Designing a minibinder for a DUF4410 domain-containing protein from Geovibrio

The starting design is a helical minibinder of 66 residues that lays its first helix across a strand and a helix of the target, a DUF4410 domain-containing protein from Geovibrio. All structures and effects on binding described here come from computer prediction, and none from laboratory measurement.

Target sequence: MFKSLRGGLTALILTFFVISGCGYKIAGLEERANYTLSINSVYNMSSEPDLEREIEDVAVNFFSGRSALGDNGKSRYIADLRLRKLNFESRIVTKTGQTGTSSVTCELEIIIHDRTGKEVFTGNFSGRTVYDLTSDIGTNKRNRTDAINYVIKQSLTDFYHAFRP

Starting design: DDDYPIRNLEDLEIYVKFKLMKKGIDEDLIPKVFEKMKKFLEENPDATVKEIKKFLEKLLEAIKSQ

On the binder's helix 1, D11, I14 and Y15 follow the target strand from R128 to D132. Binder F18 sits between that strand and the target helix, against T129, Y131, D146, A147 and Y150, while binder M21 and K22 continue along the helix. Binder K19 and K53 form salt bridges with target D132, and Y4 and I6, in the binder's opening loop, rest on target T101. Each design below is made from the best one so far, called the reference, and is compared with it. Every replacement is in the binder.

1. Y15R and K19N are made together in helix 1. Y15 lies against target V130 and D132 and hydrogen-bonds to D132, with which K19 forms a salt bridge. Next to the reference, this variant is predicted to bind equally well, so neither replacement is kept. R15 touches target T101 and V130 and forms its own salt bridge with D132, while N19 only grazes D132. The binder shifts, losing the contact of its Y4 with target R91 and the hydrogen bond from its K53 to target G100. Moving the positive charge from one position to the other may roughly balance out.

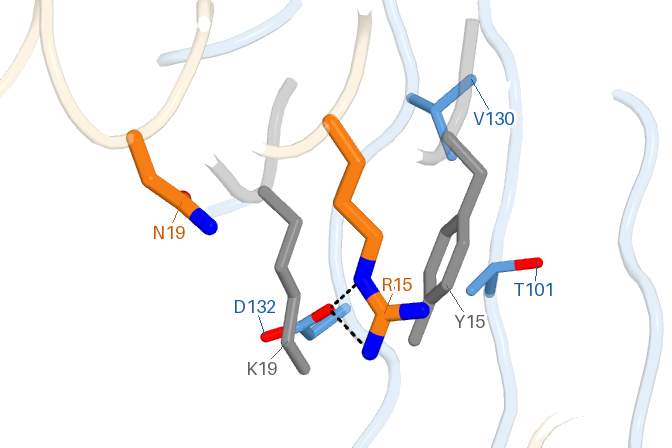
Y15R and K19N near target T101, V130 and D132, with old side chains in gray, new ones in orange and target residues in blue. Each close-up shows one of several predicted models, with close polar atoms joined by dashes; the text follows the consensus of the predictions, so the two can differ.

2. I30E puts a charged side chain in helix 2, where I30 has no lasting contact with the target. In the modelled complex, the variant binds more favorably than the reference, and it becomes the new reference. E30 makes no lasting contact either, although the binder settles differently. The contacts do not explain the gain, which may be an indirect effect on how the helices sit.

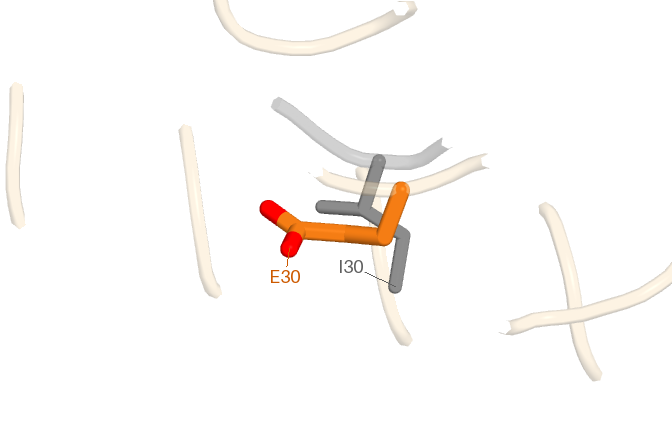
I30E, with no target residue near enough to be drawn.

3. I14D in helix 1 is combined with L41F in helix 2. I14 rests on target T129, and L41 does not engage the target. The prediction is that this variant binds less strongly than the reference, and it is set aside. D14 stays against T129, adding a backbone hydrogen bond to it and a salt bridge with target R128. F41 remains off the interface, the pose shifts, and binder I6 comes against target T101. The new contacts look attractive, but this design alone cannot tell us which replacement causes the loss.

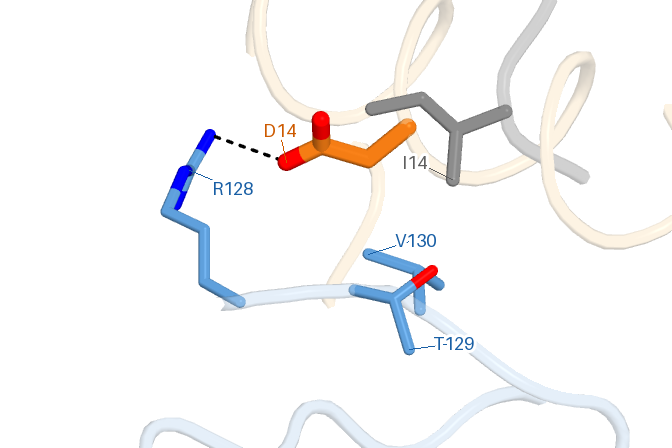
I14D beside target R128, T129 and V130.

4. M21W enlarges a helix 1 side chain that leans on target Y150. For this variant, the interface is computed to bind better, and W21 is carried forward along with E30. The binder adjusts its position, and the tryptophan lies against target D146 and K153 as well as Y150. Its broad, flat ring probably covers this face of the target helix more fully than a thin methionine does, meeting both the tyrosine ring and the carbon portions of the charged side chains.

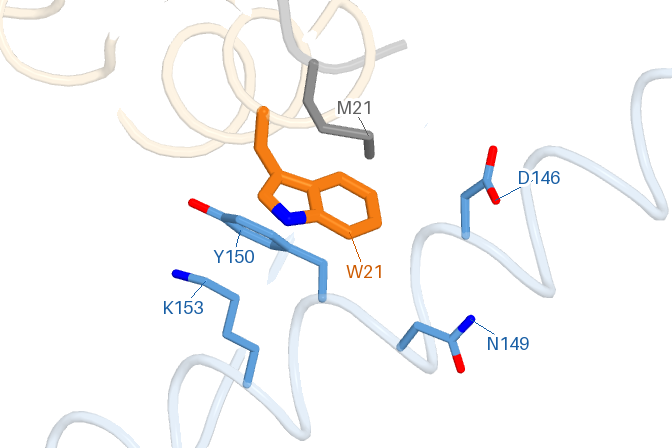
M21W with target D146, N149, Y150 and K153.

5. E35A removes a negative charge from helix 2, at a position with no regular target contact. The variant is expected to bind just as well as the reference, which stays unchanged. A35 does not engage the target either. Alanine suits a helix, and the glutamate apparently offers the interface little to lose.

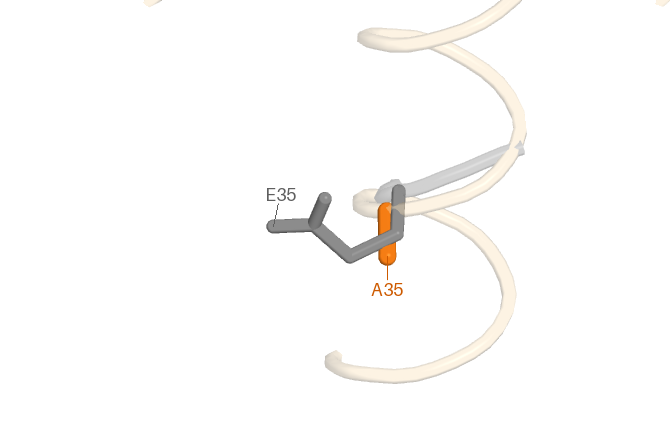
E35A, with no target residue within drawing range.

6. I14W and K22Y bring aromatic rings into helix 1. I14 touches target T129, while K22 hydrogen-bonds to target N143 and lies against D146, forming a salt bridge with it. In the calculations, the variant binds far less favorably than the reference and is dropped. No reliable placement on the target emerges, so there are no new contacts to interpret. Crowding by either ring is plausible, but the two effects cannot be separated.

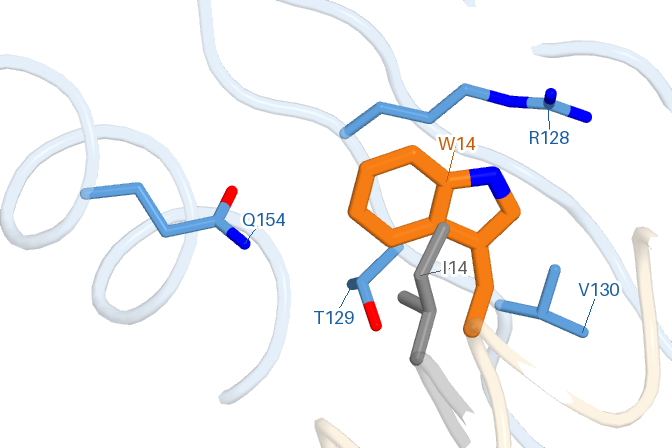
I14W near target R128, T129, V130 and Q154.

7. I14D is now made alone, again replacing the isoleucine that rests on target T129. It seems from the prediction that this variant binds about as strongly as the reference, so I14 stays. D14 again forms the salt bridge with target R128 and the backbone hydrogen bond to T129, and binder I6 gains contact with target T101. The polar interactions may only repay the lost nonpolar contact and the cost of stripping water from a charged group.

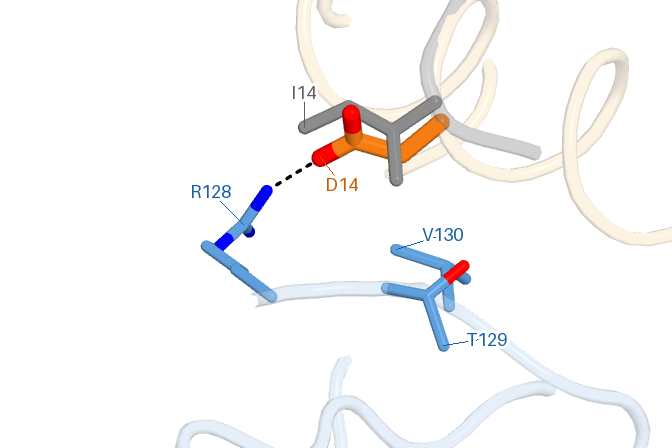
I14D with target R128, T129 and V130 around it.

8. L41F is also made alone, enlarging a helix 2 leucine that has no sustained target contact. The resulting interface is predicted to bind worse, and L41 stays. F41 does not engage the target, yet the binder moves. Its Y4 and I14 gain backbone hydrogen bonds to target T101 and T129, respectively, and I14 meets target R128, while binder D11 leaves target V130. The larger ring may disturb the binder's own packing. Together with design 7, this points to L41F as the likely source of the loss in design 3.

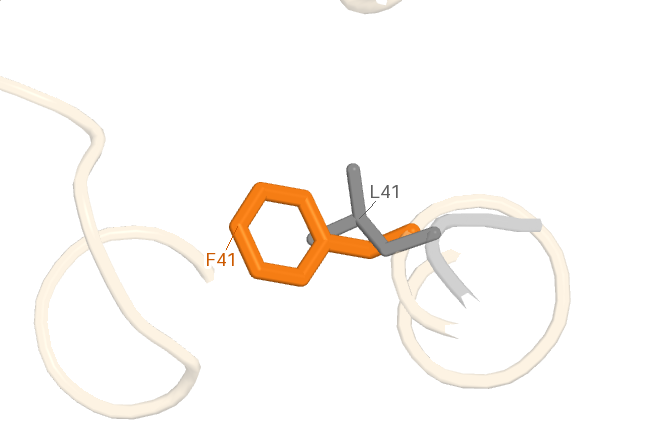
L41F, with the old binder laid onto the new pose and no target residue close enough to draw.

9. F18Y and W21I alter neighboring turns of helix 1. F18 nestles among target T129, Y131, D146, A147 and Y150, and W21 covers D146, Y150 and K153. Compared with the reference, the variant is predicted to bind far worse, and both replacements are discarded. Its position on the target cannot be established with confidence. The added hydroxyl may fit poorly in an enclosed site, and isoleucine offers much less surface than tryptophan, but either or both could be responsible.

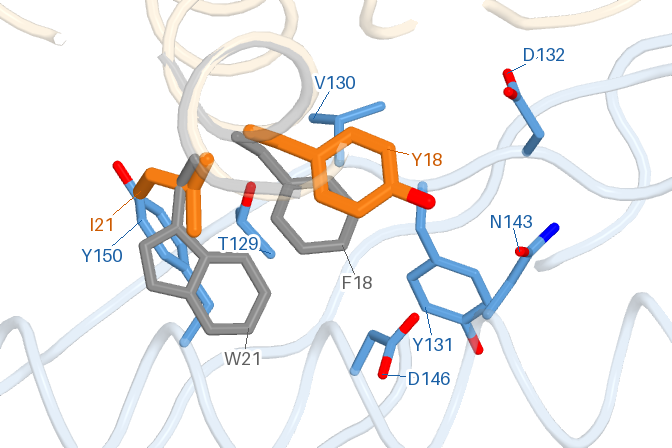
F18Y and W21I, with the variant laid onto the earlier design's pose, among target T129, Y131, D146, Y150 and their neighbors.

10. D28E lengthens an acidic side chain in helix 2 that touches target K25 and forms a salt bridge with it. In the modelled complex, the variant binds as favorably as the reference, and D28 is retained. E28 only brushes K25. Since the salt bridge disappears without an evident cost, this pairing outside the main site probably contributes little.

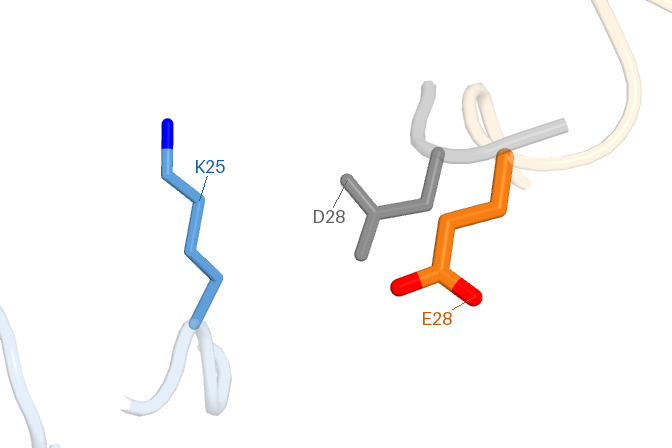
D28E next to target K25.

11. K22Q removes the charge from the helix 1 residue that hydrogen-bonds to target N143 and forms a salt bridge with D146. By prediction, this variant binds more strongly than the reference and takes its place. Q22 hydrogen-bonds to both N143 and D146. A neutral amide can donate and accept hydrogen bonds and is cheaper to shield from water than a lysine, which may make it the better fit here even without a salt bridge.

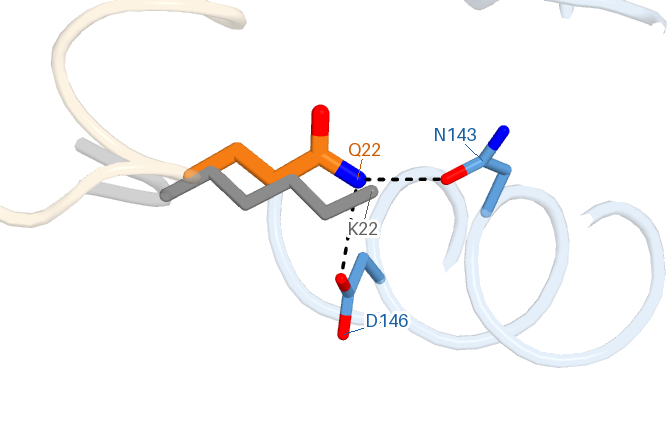
K22Q facing target N143 and D146.

12. E13A trims a helix 1 glutamate that has no persistent contact with the target. The interface is computed to bind no differently, so the reference, carrying W21, Q22 and E30, stands. A13 also stays clear of the target. Elsewhere, binder E27 gains a hydrogen bond to target Y150, without evident benefit. Position 13 appears to matter little, even though it lies in the helix that makes most of the contacts.

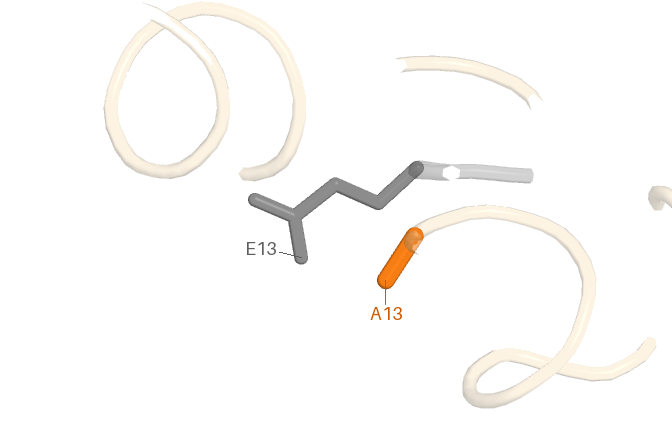
E13A, with no target residue near enough to show.

13. L41F is made again, this time with Q22 present, and the leucine still has no regular target contact. Next to the reference, the variant is predicted to bind worse and is not kept. F41 remains off the interface and the pose shifts. Binder Q22 and V49 come against target D146 and G100, respectively, but binder R7 approaches target R128, bringing positive charges together. That repulsion may contribute here, though an effect on the binder's own packing would better account for all the L41F designs.

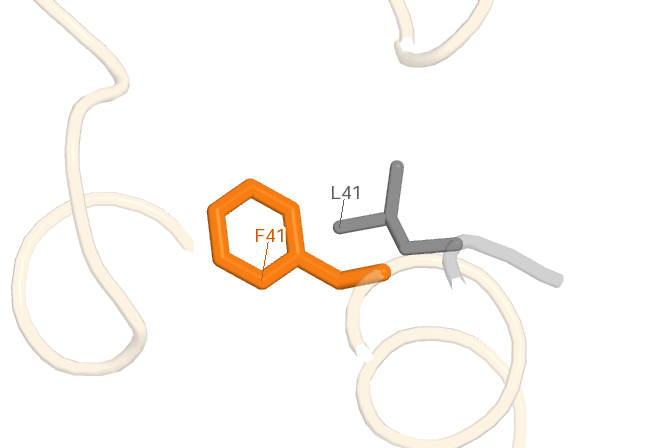
L41F, with no target residue close enough to appear.

14. W21R puts a positive charge in helix 1 in place of the ring that covers target D146, Y150 and K153. In the calculations, the variant binds far less favorably than the reference, and W21 stays. R21 still touches Y150, but it loses the contact with D146 and brings its charge close to K153. Reduced coverage and repulsion probably act together, which agrees with the predicted preference for tryptophan over methionine.

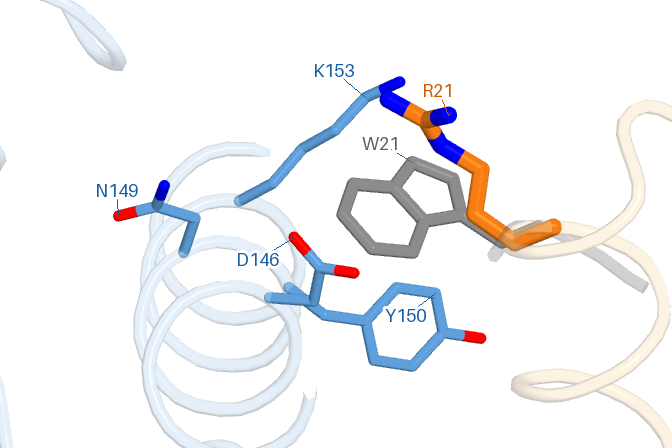
W21R beside target D146, N149, Y150 and K153.

15. P5M and I6L change the opening loop. P5 touches target R91 and V130, while I6 only skims target T101 and V130. This variant is expected to bind more strongly than the reference, and both replacements are carried forward. M5 spreads over target E89, R91, T101, S102, S103 and V130, and L6 settles on T101. Binder Y4 loses contact with target V93, and binder W21 with target K153. A long, flexible methionine may follow the surface of the strands better than proline, though the gain belongs to the pair, since neither is tested alone.

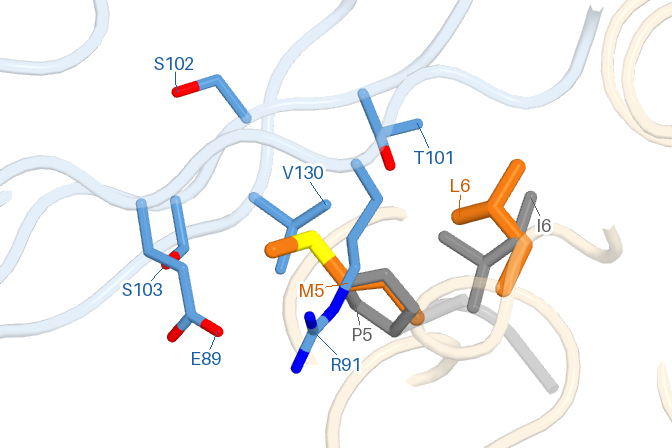
P5M and I6L with target E89, R91, T101, S102, S103 and V130.

16. D11S shortens and neutralizes a helix 1 residue that forms a salt bridge with target R128 and touches V130. For this variant, the interface is predicted to bind no differently, and D11 is retained. S11 hydrogen-bonds to R128, and binder I14 gains contact with the same arginine. These interactions seem to compensate for the salt bridge, so a charge may not be essential here.

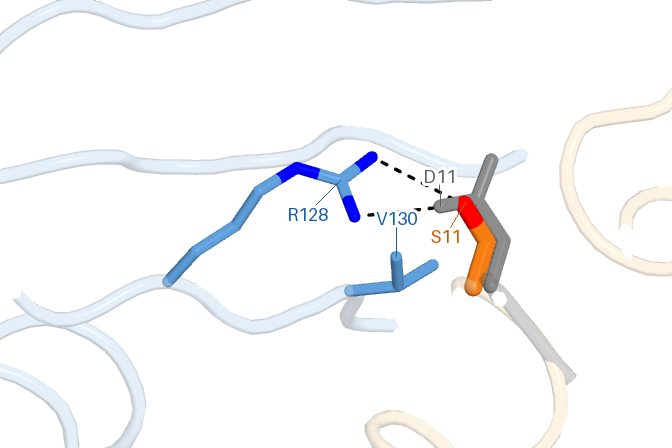
D11S near target R128 and V130.

The best design overall is design 15, which carries P5M, I6L, M21W, K22Q and I30E. It is predicted to bind far better than the starting design, and its interface is modelled with confidence.

Final design: DDDYMLRNLEDLEIYVKFKLWQKGIDEDLEPKVFEKMKKFLEENPDATVKEIKKFLEKLLEAIKSQ

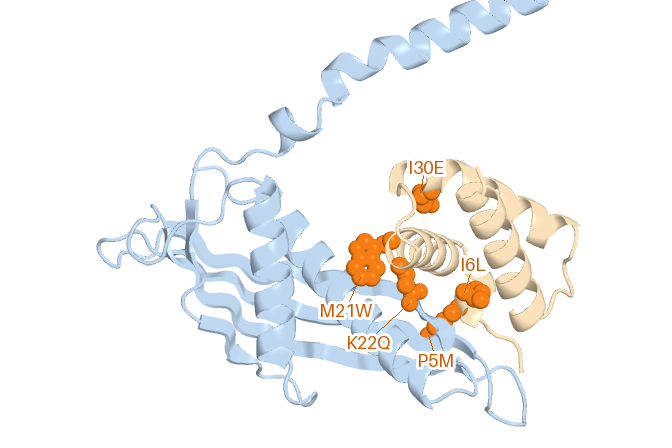
The whole final complex, with the target in pale blue, the binder in pale orange and the side chains that differ from the start as orange spheres.

For this target, the predictions favor a binder helix with an aromatic center and polar contacts around it. Binder F18 fills the site between target T129, Y131 and the helix bearing Y150, although it is never varied alone. Position 21 favors a broad, uncharged ring over target D146 and Y150, and position 22 favors glutamine over lysine for hydrogen bonding to target N143 and D146. In the opening loop, the nonpolar pair M5 and L6 is favored against the strands around target T101. Away from the interface, glutamate is preferred to isoleucine at position 30, for reasons the contacts do not reveal.

Along the target strand from R128 to D132, the predictions allow more choice. Binder position 11 accepts aspartate or serine as a partner for R128, and position 14 accepts isoleucine or aspartate. Target D132 is served by binder Y15, K19 and K53, or about equally well with R15 and N19 in place of the first two. The predictions argue against arginine at position 21, near target K153, against phenylalanine at position 41, and against the pairs I14W with K22Y and F18Y with W21I. Across these designs, an extra salt bridge or hydrogen bond does not by itself ensure stronger predicted binding.